# Mutating a minibinder against a lipocalin-like protein

The target was a lipocalin-like domain-containing protein from Burkholderiales.

Target sequence: MALAAAALVALATGCSGSEPRAEQFVGKWKSSRLATAPLHMHGNGEWEIRSADSQVMQYGLWQLEGQRMVWNIKIDGRLERDVNAIVSAGKNRFELRERDGSVTRFERLE

Starting binder sequence: MTMDEFLRHKAQFLYRNREELRAAIRQAEREGDPASRELARVLREIDETGDEEPSEELVEEFKEASRAYMRRHRLTPRSYLMHLPAPQ

The predicted pose of the binder on its target:
Amino acid sequence: MALAAAALVALATGCSGSEPRAEQFVGKWKSSRLATAPLHMHGNGEWEIRSADSQVMQYGLWQLEGQRMVWNIKIDGRLERDVNAIVSAGKNRFELRERDGSVTRFERLE
Amino acid sequence: MTMDEFLRHKAQFLYRNREELRAAIRQAEREGDPASRELARVLREIDETGDEEPSEELVEEFKEASRAYMRRHRLTPRSYLMHLPAPQ
């Protein structure tokens, strides 16, 4: 799965429908599932989790497919894909549905 | 990366971020099934190393406990990497 298709550009218009746009998710976020470590979502389709001293601990790829967020990590030569329905998305918060039906909440830090 | 490297990186993340390590211990203890209890035991041993890096033997225990935990809770690499699962 190539990340290149995830470069969404919404500069011309915002409101063609209810479909989320990638720029809504770009930024630094506090996950409801991590004690302190922030999640960084980058506009180039990469994500990472950093320690408090800014060391990159973990990373991967993300993209949108309609109302879903798709995550990929390459492990053992294969892209390990995970898909979350986007429950809500706003300026400073978004929520994803996990495989078990629970909701992970993210609050913007920057 | 290999799954082995992925799990080693997660051990390092937890060792270097003690608040995350302790949160992971508490979540695994709340879950209470055998795989979760074993992961919690190994994580406590990592926490007990203090300022010293965990031994290779302890890291190997962590990898094995992690694999069992991921199987028990049907976790993907992404879901395990970022969080422990919500209570079942």

All structures and binding effects described here were inferred by computation, and none was measured.

## The helices facing target M57 and D82

Step 1 introduced M1K, F13Y and E20Y into the starting binder. M1 had lain against target I75 and made backbone hydrogen bonds with target K74 and D76. F13 had rested on target A37, I49 and M57, while E20 had touched the target's L34–A37 loop and hydrogen-bonded to its backbone.

Together, the mutations probably made little difference to predicted binding, and the starting design remained the running best. The pose shifted: K1 kept the bond to target D76, Y13 met target S51 and M57, and Y20 touched target A35. The loop hydrogen bonds of E20 were apparently dispensable in this combination.

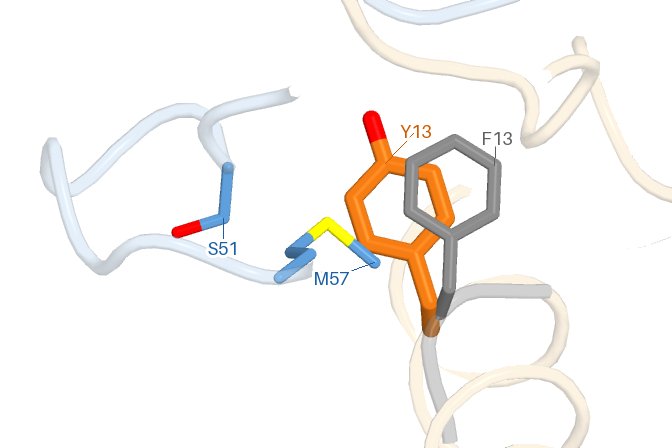
F13Y beside target S51 and M57, with the old binder laid onto the new pose, the old side chain gray, the new one orange and target residues blue. Only one of the repeated predictions is pictured each time, with dashes for its possible hydrogen bonds; some don't hold up in repeat predictions, and the text doesn't count them.

Step 2 paired R78G with L84T. In binder helix 5, R78 had leaned on target W71, formed salt bridges with target D82 and E98, and hydrogen-bonded to target N84. L84 had only grazed target R33. Per the model, the pair probably impaired recognition severely, and no reliable pose emerged. Removing the arginine side chain was the likelier cause, though this step could not separate the mutations.

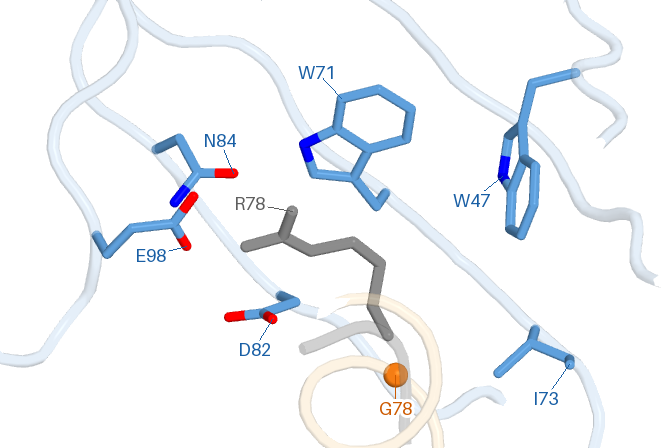
R78G among target W71, D82, N84 and E98.

Step 3 combined Q12H, E20Y and R78K. Q12 had brushed target M57, E20 had held the target loop around A35, and R78 had bridged target D82 and E98. The variant was predicted to lose much of its affinity and could not be placed with confidence. Lysine keeps the charge but lacks arginine's flat, multi-donor guanidinium group, so charge alone may have been insufficient. The other mutations could also have contributed.

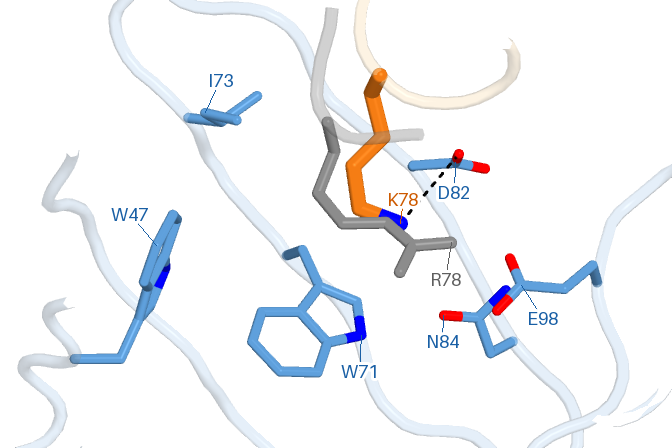
R78K with target W71, D82, N84 and E98.

Step 4 tried F6Y and R78N, replacing a ring that rested on target I75 and the arginine paired with target D82 and E98. The model suggested that affinity was lower than before. Y6 touched target Q58 as well as I75. N78 contacted target W71, N72 and D82 and hydrogen-bonded to the backbone of target E80. This short, neutral amide could not make the salt bridges, which plausibly explained the decline.

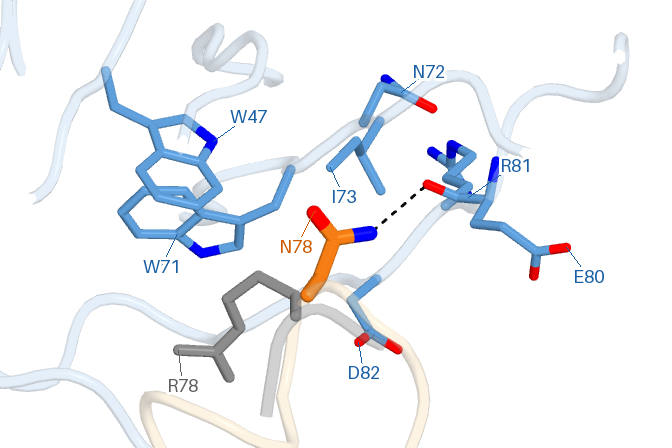
R78N near target W71, N72, E80 and D82.

## The two ends of the binder

Step 5 made the single mutation A86Y in the binder's tail, where alanine had faint contact with target R33 and D100. It probably impaired binding, according to the prediction. Tyrosine reached those residues just as faintly, and the contacts offered no explanation for the loss.

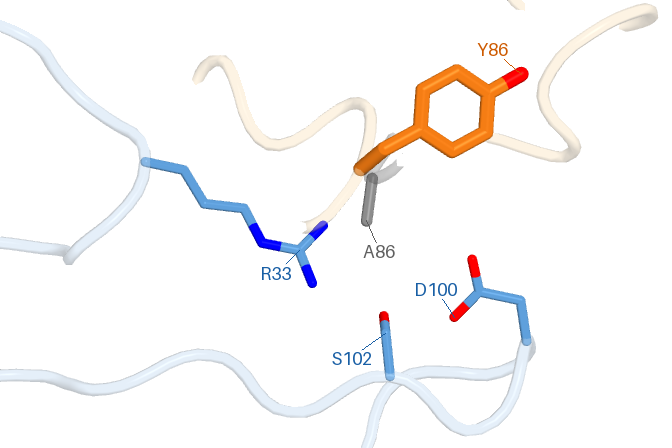
A86Y near target R33 and D100.

Step 6 brought in M1L, H83Y and L84W. M1 had adjoined target K74, I75 and D76; H83 had skimmed target R33 and L34, and L84 target R33. Per the model, the set probably weakened recognition. Y83 settled against target R33, E98, T104 and F106, but W84 stayed marginal. L1 met target Y59 and kept the backbone bond to target D76, giving up target K74 and I75. Binder F13, N17 and E20 also lost contacts, so gains near the tail may have been outweighed elsewhere.

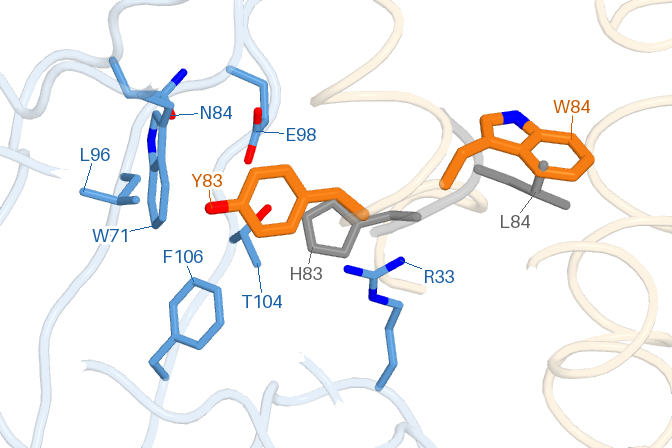
H83Y and L84W with target R33, E98, T104 and F106.

Step 7 tested R78G alone, removing the side chain that joined target W71, D82, N84 and E98. The variant was expected to lose affinity sharply, and it had no dependable pose. This mutation was therefore enough to reproduce the outcome of step 2. Glycine likely cost the whole polar network, and its flexibility may also have loosened the helix.

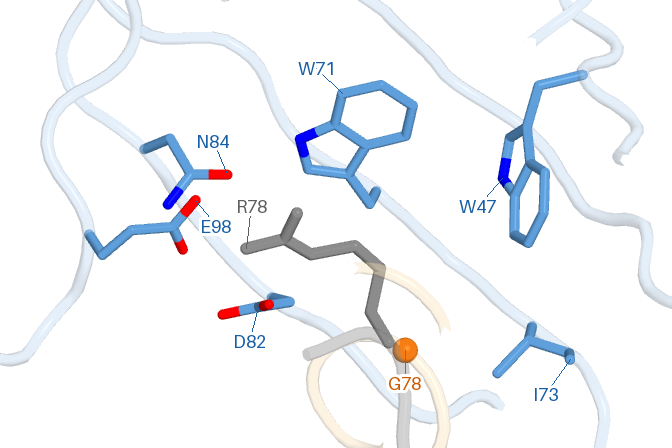
R78G with target W71, I73, D82, N84 and E98.

Step 8 combined M3Q and R16W. M3 had touched target I75, with its backbone hydrogen-bonded to target D76. R16 had formed a salt bridge with target D53 and a hydrogen bond with target Q55. The model suggested that affinity fell far below that of the running best, and it settled on no pose. A bulky, uncharged indole may have suited this polar spot poorly, although M3Q could have shared the responsibility.

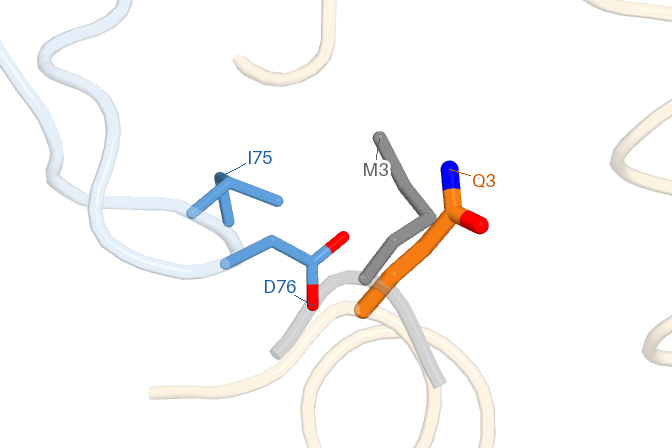
M3Q beside target I75 and D76.

## Helix 1 and the C-terminal contacts

Step 9 introduced H9E and P85L. The backbone of H9 had hydrogen-bonded to target Q58, and P85 had hardly reached target R33. The pair probably improved predicted binding, and the variant became the running best.

In a shifted pose, E9 hydrogen-bonded to target Q55, and both L85 and binder F13 lay against target L34. Binder K10 gained hydrogen bonds to target Q58 and the backbone of target M57. Leucine offers a nonpolar partner for target L34 and fits a helix better than proline, but neither mutation was tested alone.

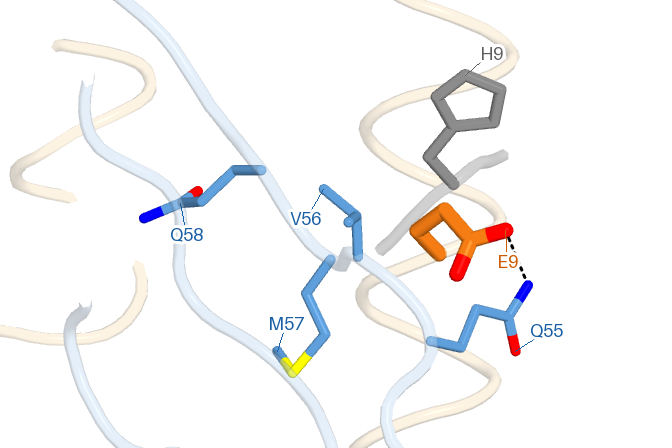
H9E alongside target Q55, M57 and Q58.

Step 10 added M3L, R16E and L85H to this new background. M3 had rested on target I75, R16 had paired with target D53, and L85 had covered target L34. Per the model, these changes probably impaired recognition. L3 lost target I75, H85 touched target R33 and L34, and the hydrogen bonds of binder K10 disappeared. E16 placed a negative charge near target D53, so repulsion was one plausible contributor.

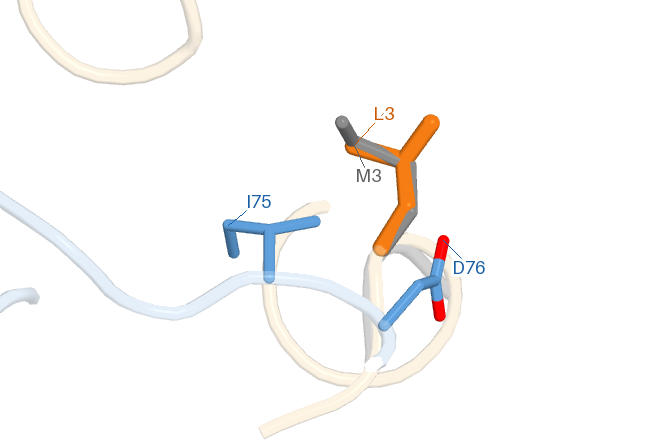
M3L next to target I75 and D76.

Step 11 tried T2W, K10H and R78L. T2 had been in slight contact with target I75 and D76, K10 had hydrogen-bonded to target M57 and Q58, and R78 had engaged target D82 and E98. The variant was predicted to lose a great deal of affinity, with no trustworthy pose. Leucine cannot pair with carboxylates, which fitted the earlier results at position 78, though its effect was not isolated.

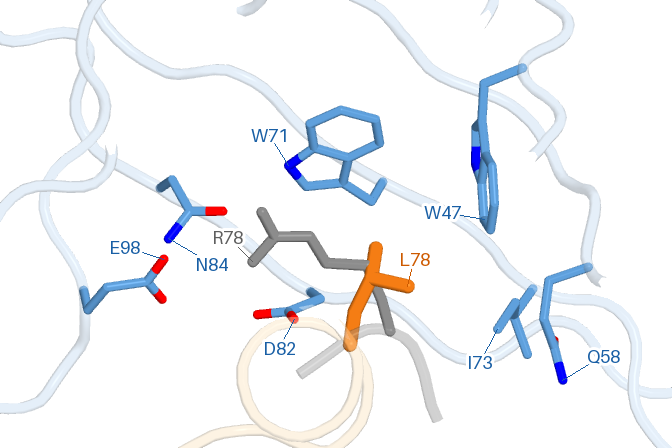
R78L among target W71, D82, N84 and E98.

Step 12 combined M1Q, N17F and A86G. M1 had touched target Y59 and I75 and bonded through its backbone to target K74 and D76. N17 had hydrogen-bonded to target T36, and A86 had grazed target R33.

The model suggested that affinity was much lower than before. Q1 lost target Y59 and K74, G86 remained peripheral, and binder K10 lost its bond to target Q58. F17 spread over target T36, A37, S51 and M57, but that nonpolar contact apparently failed to make up for the lost interactions.

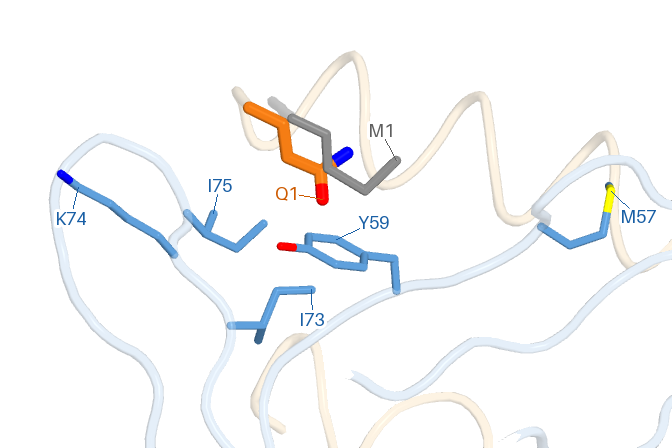
M1Q with target M57, Y59, K74 and I75.

Step 13 made P77T, R78N and L85K. P77 had sat against target I75 and E80, R78 had bridged target D82 and E98, and L85 had met target L34. The set probably impaired predicted binding greatly. The pose moved, and T77 hydrogen-bonded to target E80 while touching target I73 and I75. N78 contacted target W71 and D82 without salt bridges, and K85 left target L34 for the like-charged R33. Losing ionic and nonpolar anchoring together may have accounted for the large drop.

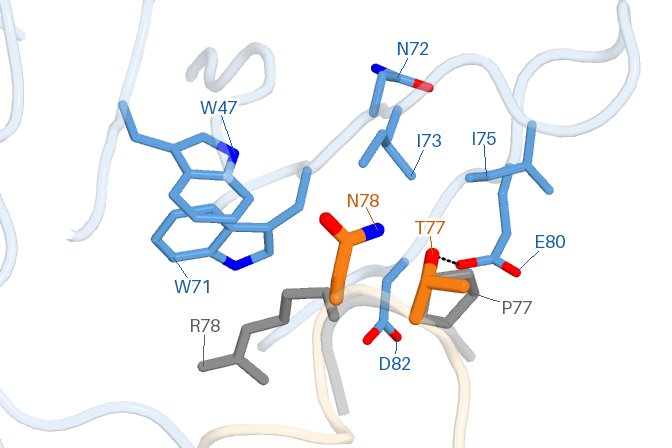
R78N and P77T near target W71, I73, I75, E80 and D82.

## The N-terminal helices and helix 5

Step 14 tested M3R alone. Methionine had lain on target I75, with its backbone bonded to target D76. Per the model, the mutation probably enhanced recognition, and it was carried into the running best. R3 preserved both interactions and added a salt bridge with target E80. Arginine likely suited this site because its aliphatic stem could cover the isoleucine while its charged tip reached the acid.

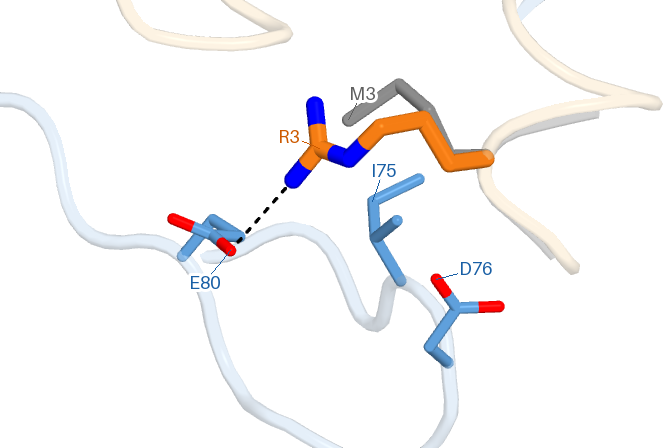
M3R with target I75, D76 and E80.

Step 15 paired K10F with E45K. By now K10 only brushed target M57 and Q58, and E45, in binder helix 3, had no consistent target contact. The variant was expected to lose much of its affinity and yielded no credible pose. The contacts did not explain this, although a charge reversal away from the interface could have disturbed the binder itself.

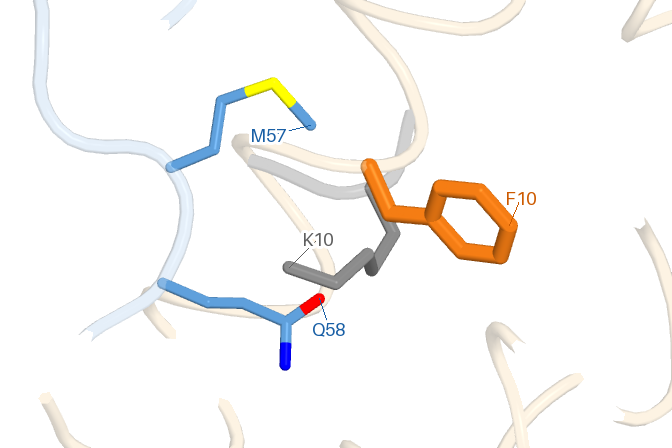
K10F near target M57 and Q58, with the variant laid onto the earlier design's pose.

Step 16 made Q27R in binder helix 2, where glutamine had no lasting contact with the target. The model suggested that affinity was lower than before. R27 found no steady partner either, while binder M82 lost touch with target E98 and binder H83 lost a hydrogen bond to target D100. Any effect was presumably indirect.

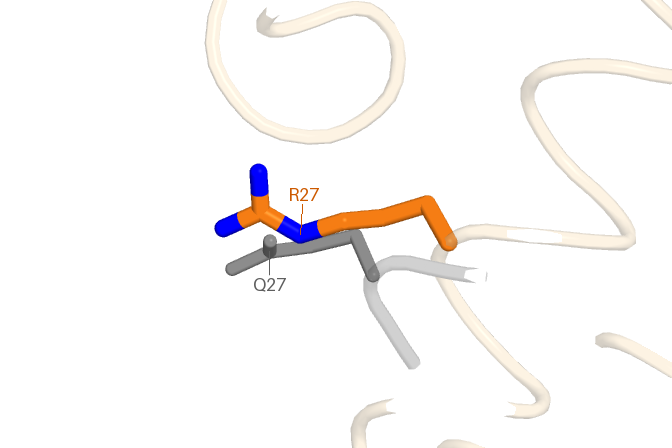
Q27R, with no target residue close enough to be drawn.

Step 17 combined F6L and P87L. F6 had pressed against target Q58 and I75, and P87 had skimmed target R33. The pair probably impaired binding badly, by the model's estimate. L6 scarcely reached the ring's former partners, L87 made no stable contact, and binder M1 slipped off target I75. Leucine may have been too small to fill the space, though P87L could have contributed.

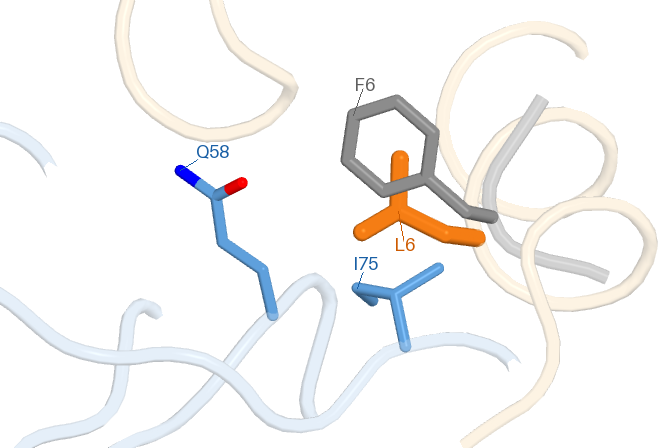
F6L beside target Q58 and I75.

Step 18 introduced K10F, A23I and Q27R. K10 had lightly touched target M57 and Q58, while A23 and Q27 had no persistent target contacts. Per the model, the combination probably enhanced recognition, and it became the running best.

F10 rested on target M57, R27 formed a salt bridge with target D100, and I23 stayed off the interface. Binder M1 moved from target I75 to M57 and Y59, and binder R3 gained a salt bridge with target D76. Since K10F with E45K and Q27R alone had both fared worse, the benefit seemed to depend on context and could not be assigned to one mutation.

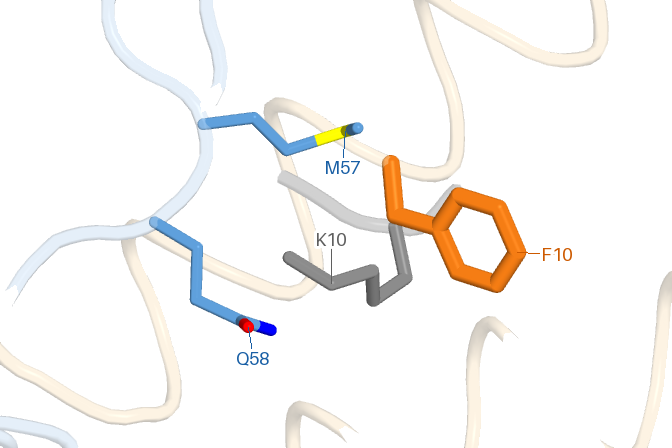
K10F with target M57 and Q58.

Step 19 tried R78F and L85P. R78 had lain against target W71 and I73 while bonding to target D82, N84 and E98, and L85 had rested on target L34. The variant was predicted to lose affinity heavily, and its pose was unresolved. Phenylalanine offered nothing to the acids, and restoring proline probably removed the leucine contact, so either could have mattered.

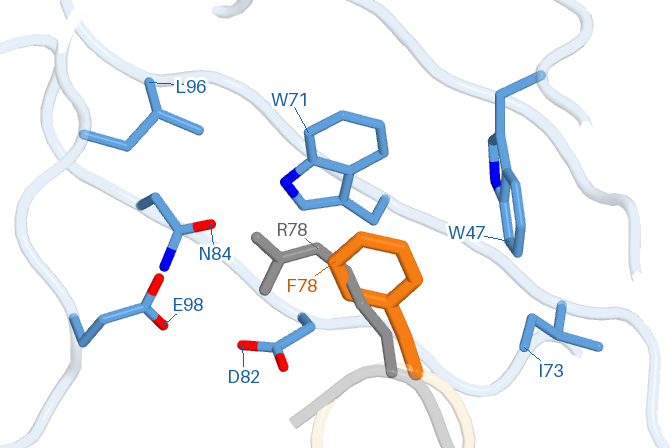
R78F among target W71, I73, D82, N84 and E98.

## The complex and the target's preferences

The best design came from step 18 and carried M3R, H9E, K10F, A23I, Q27R and P85L. Its predicted binding was far better than that of the start, and its interface was modelled with confidence.

Best binder sequence: MTRDEFLREFAQFLYRNREELRIAIRRAEREGDPASRELARVLREIDETGDEEPSEELVEEFKEASRAYMRRHRLTPRSYLMHLLAPQ

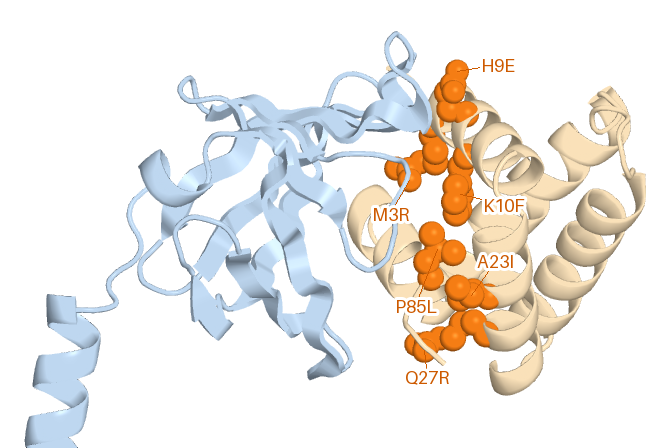
The whole final complex, with the target pale blue, the binder pale orange and the side chains that differ from the start as orange spheres.

Above all, the predictions favored arginine at binder position 78, lying on target W71 and I73 and bonding to target D82, N84 and E98. Every variant that replaced it fared worse, although only glycine was tested alone. They also favored arginine at position 3, covering target I75 and pairing with target D76 and E80.

Around these charged anchors, the favored design presented nonpolar side chains. Binder M1, F6, F10 and F13 gathered on target M57, while binder F13, L81, M82 and L85 covered target L34. Binder E9, N17 and R27 supplied polar partners for target Q55, T36 and D100, respectively. The support for F10 and R27 came only from their combination with I23.

The predictions disfavored tyrosine at binder position 86 and, less certainly because other mutations came along, a smaller side chain at 6, an acid or tryptophan at 16, and replacement of M1, N17 or L85. Overall, they favored arginines that reached the target's acids and close nonpolar contact around its M57, I75 and L34.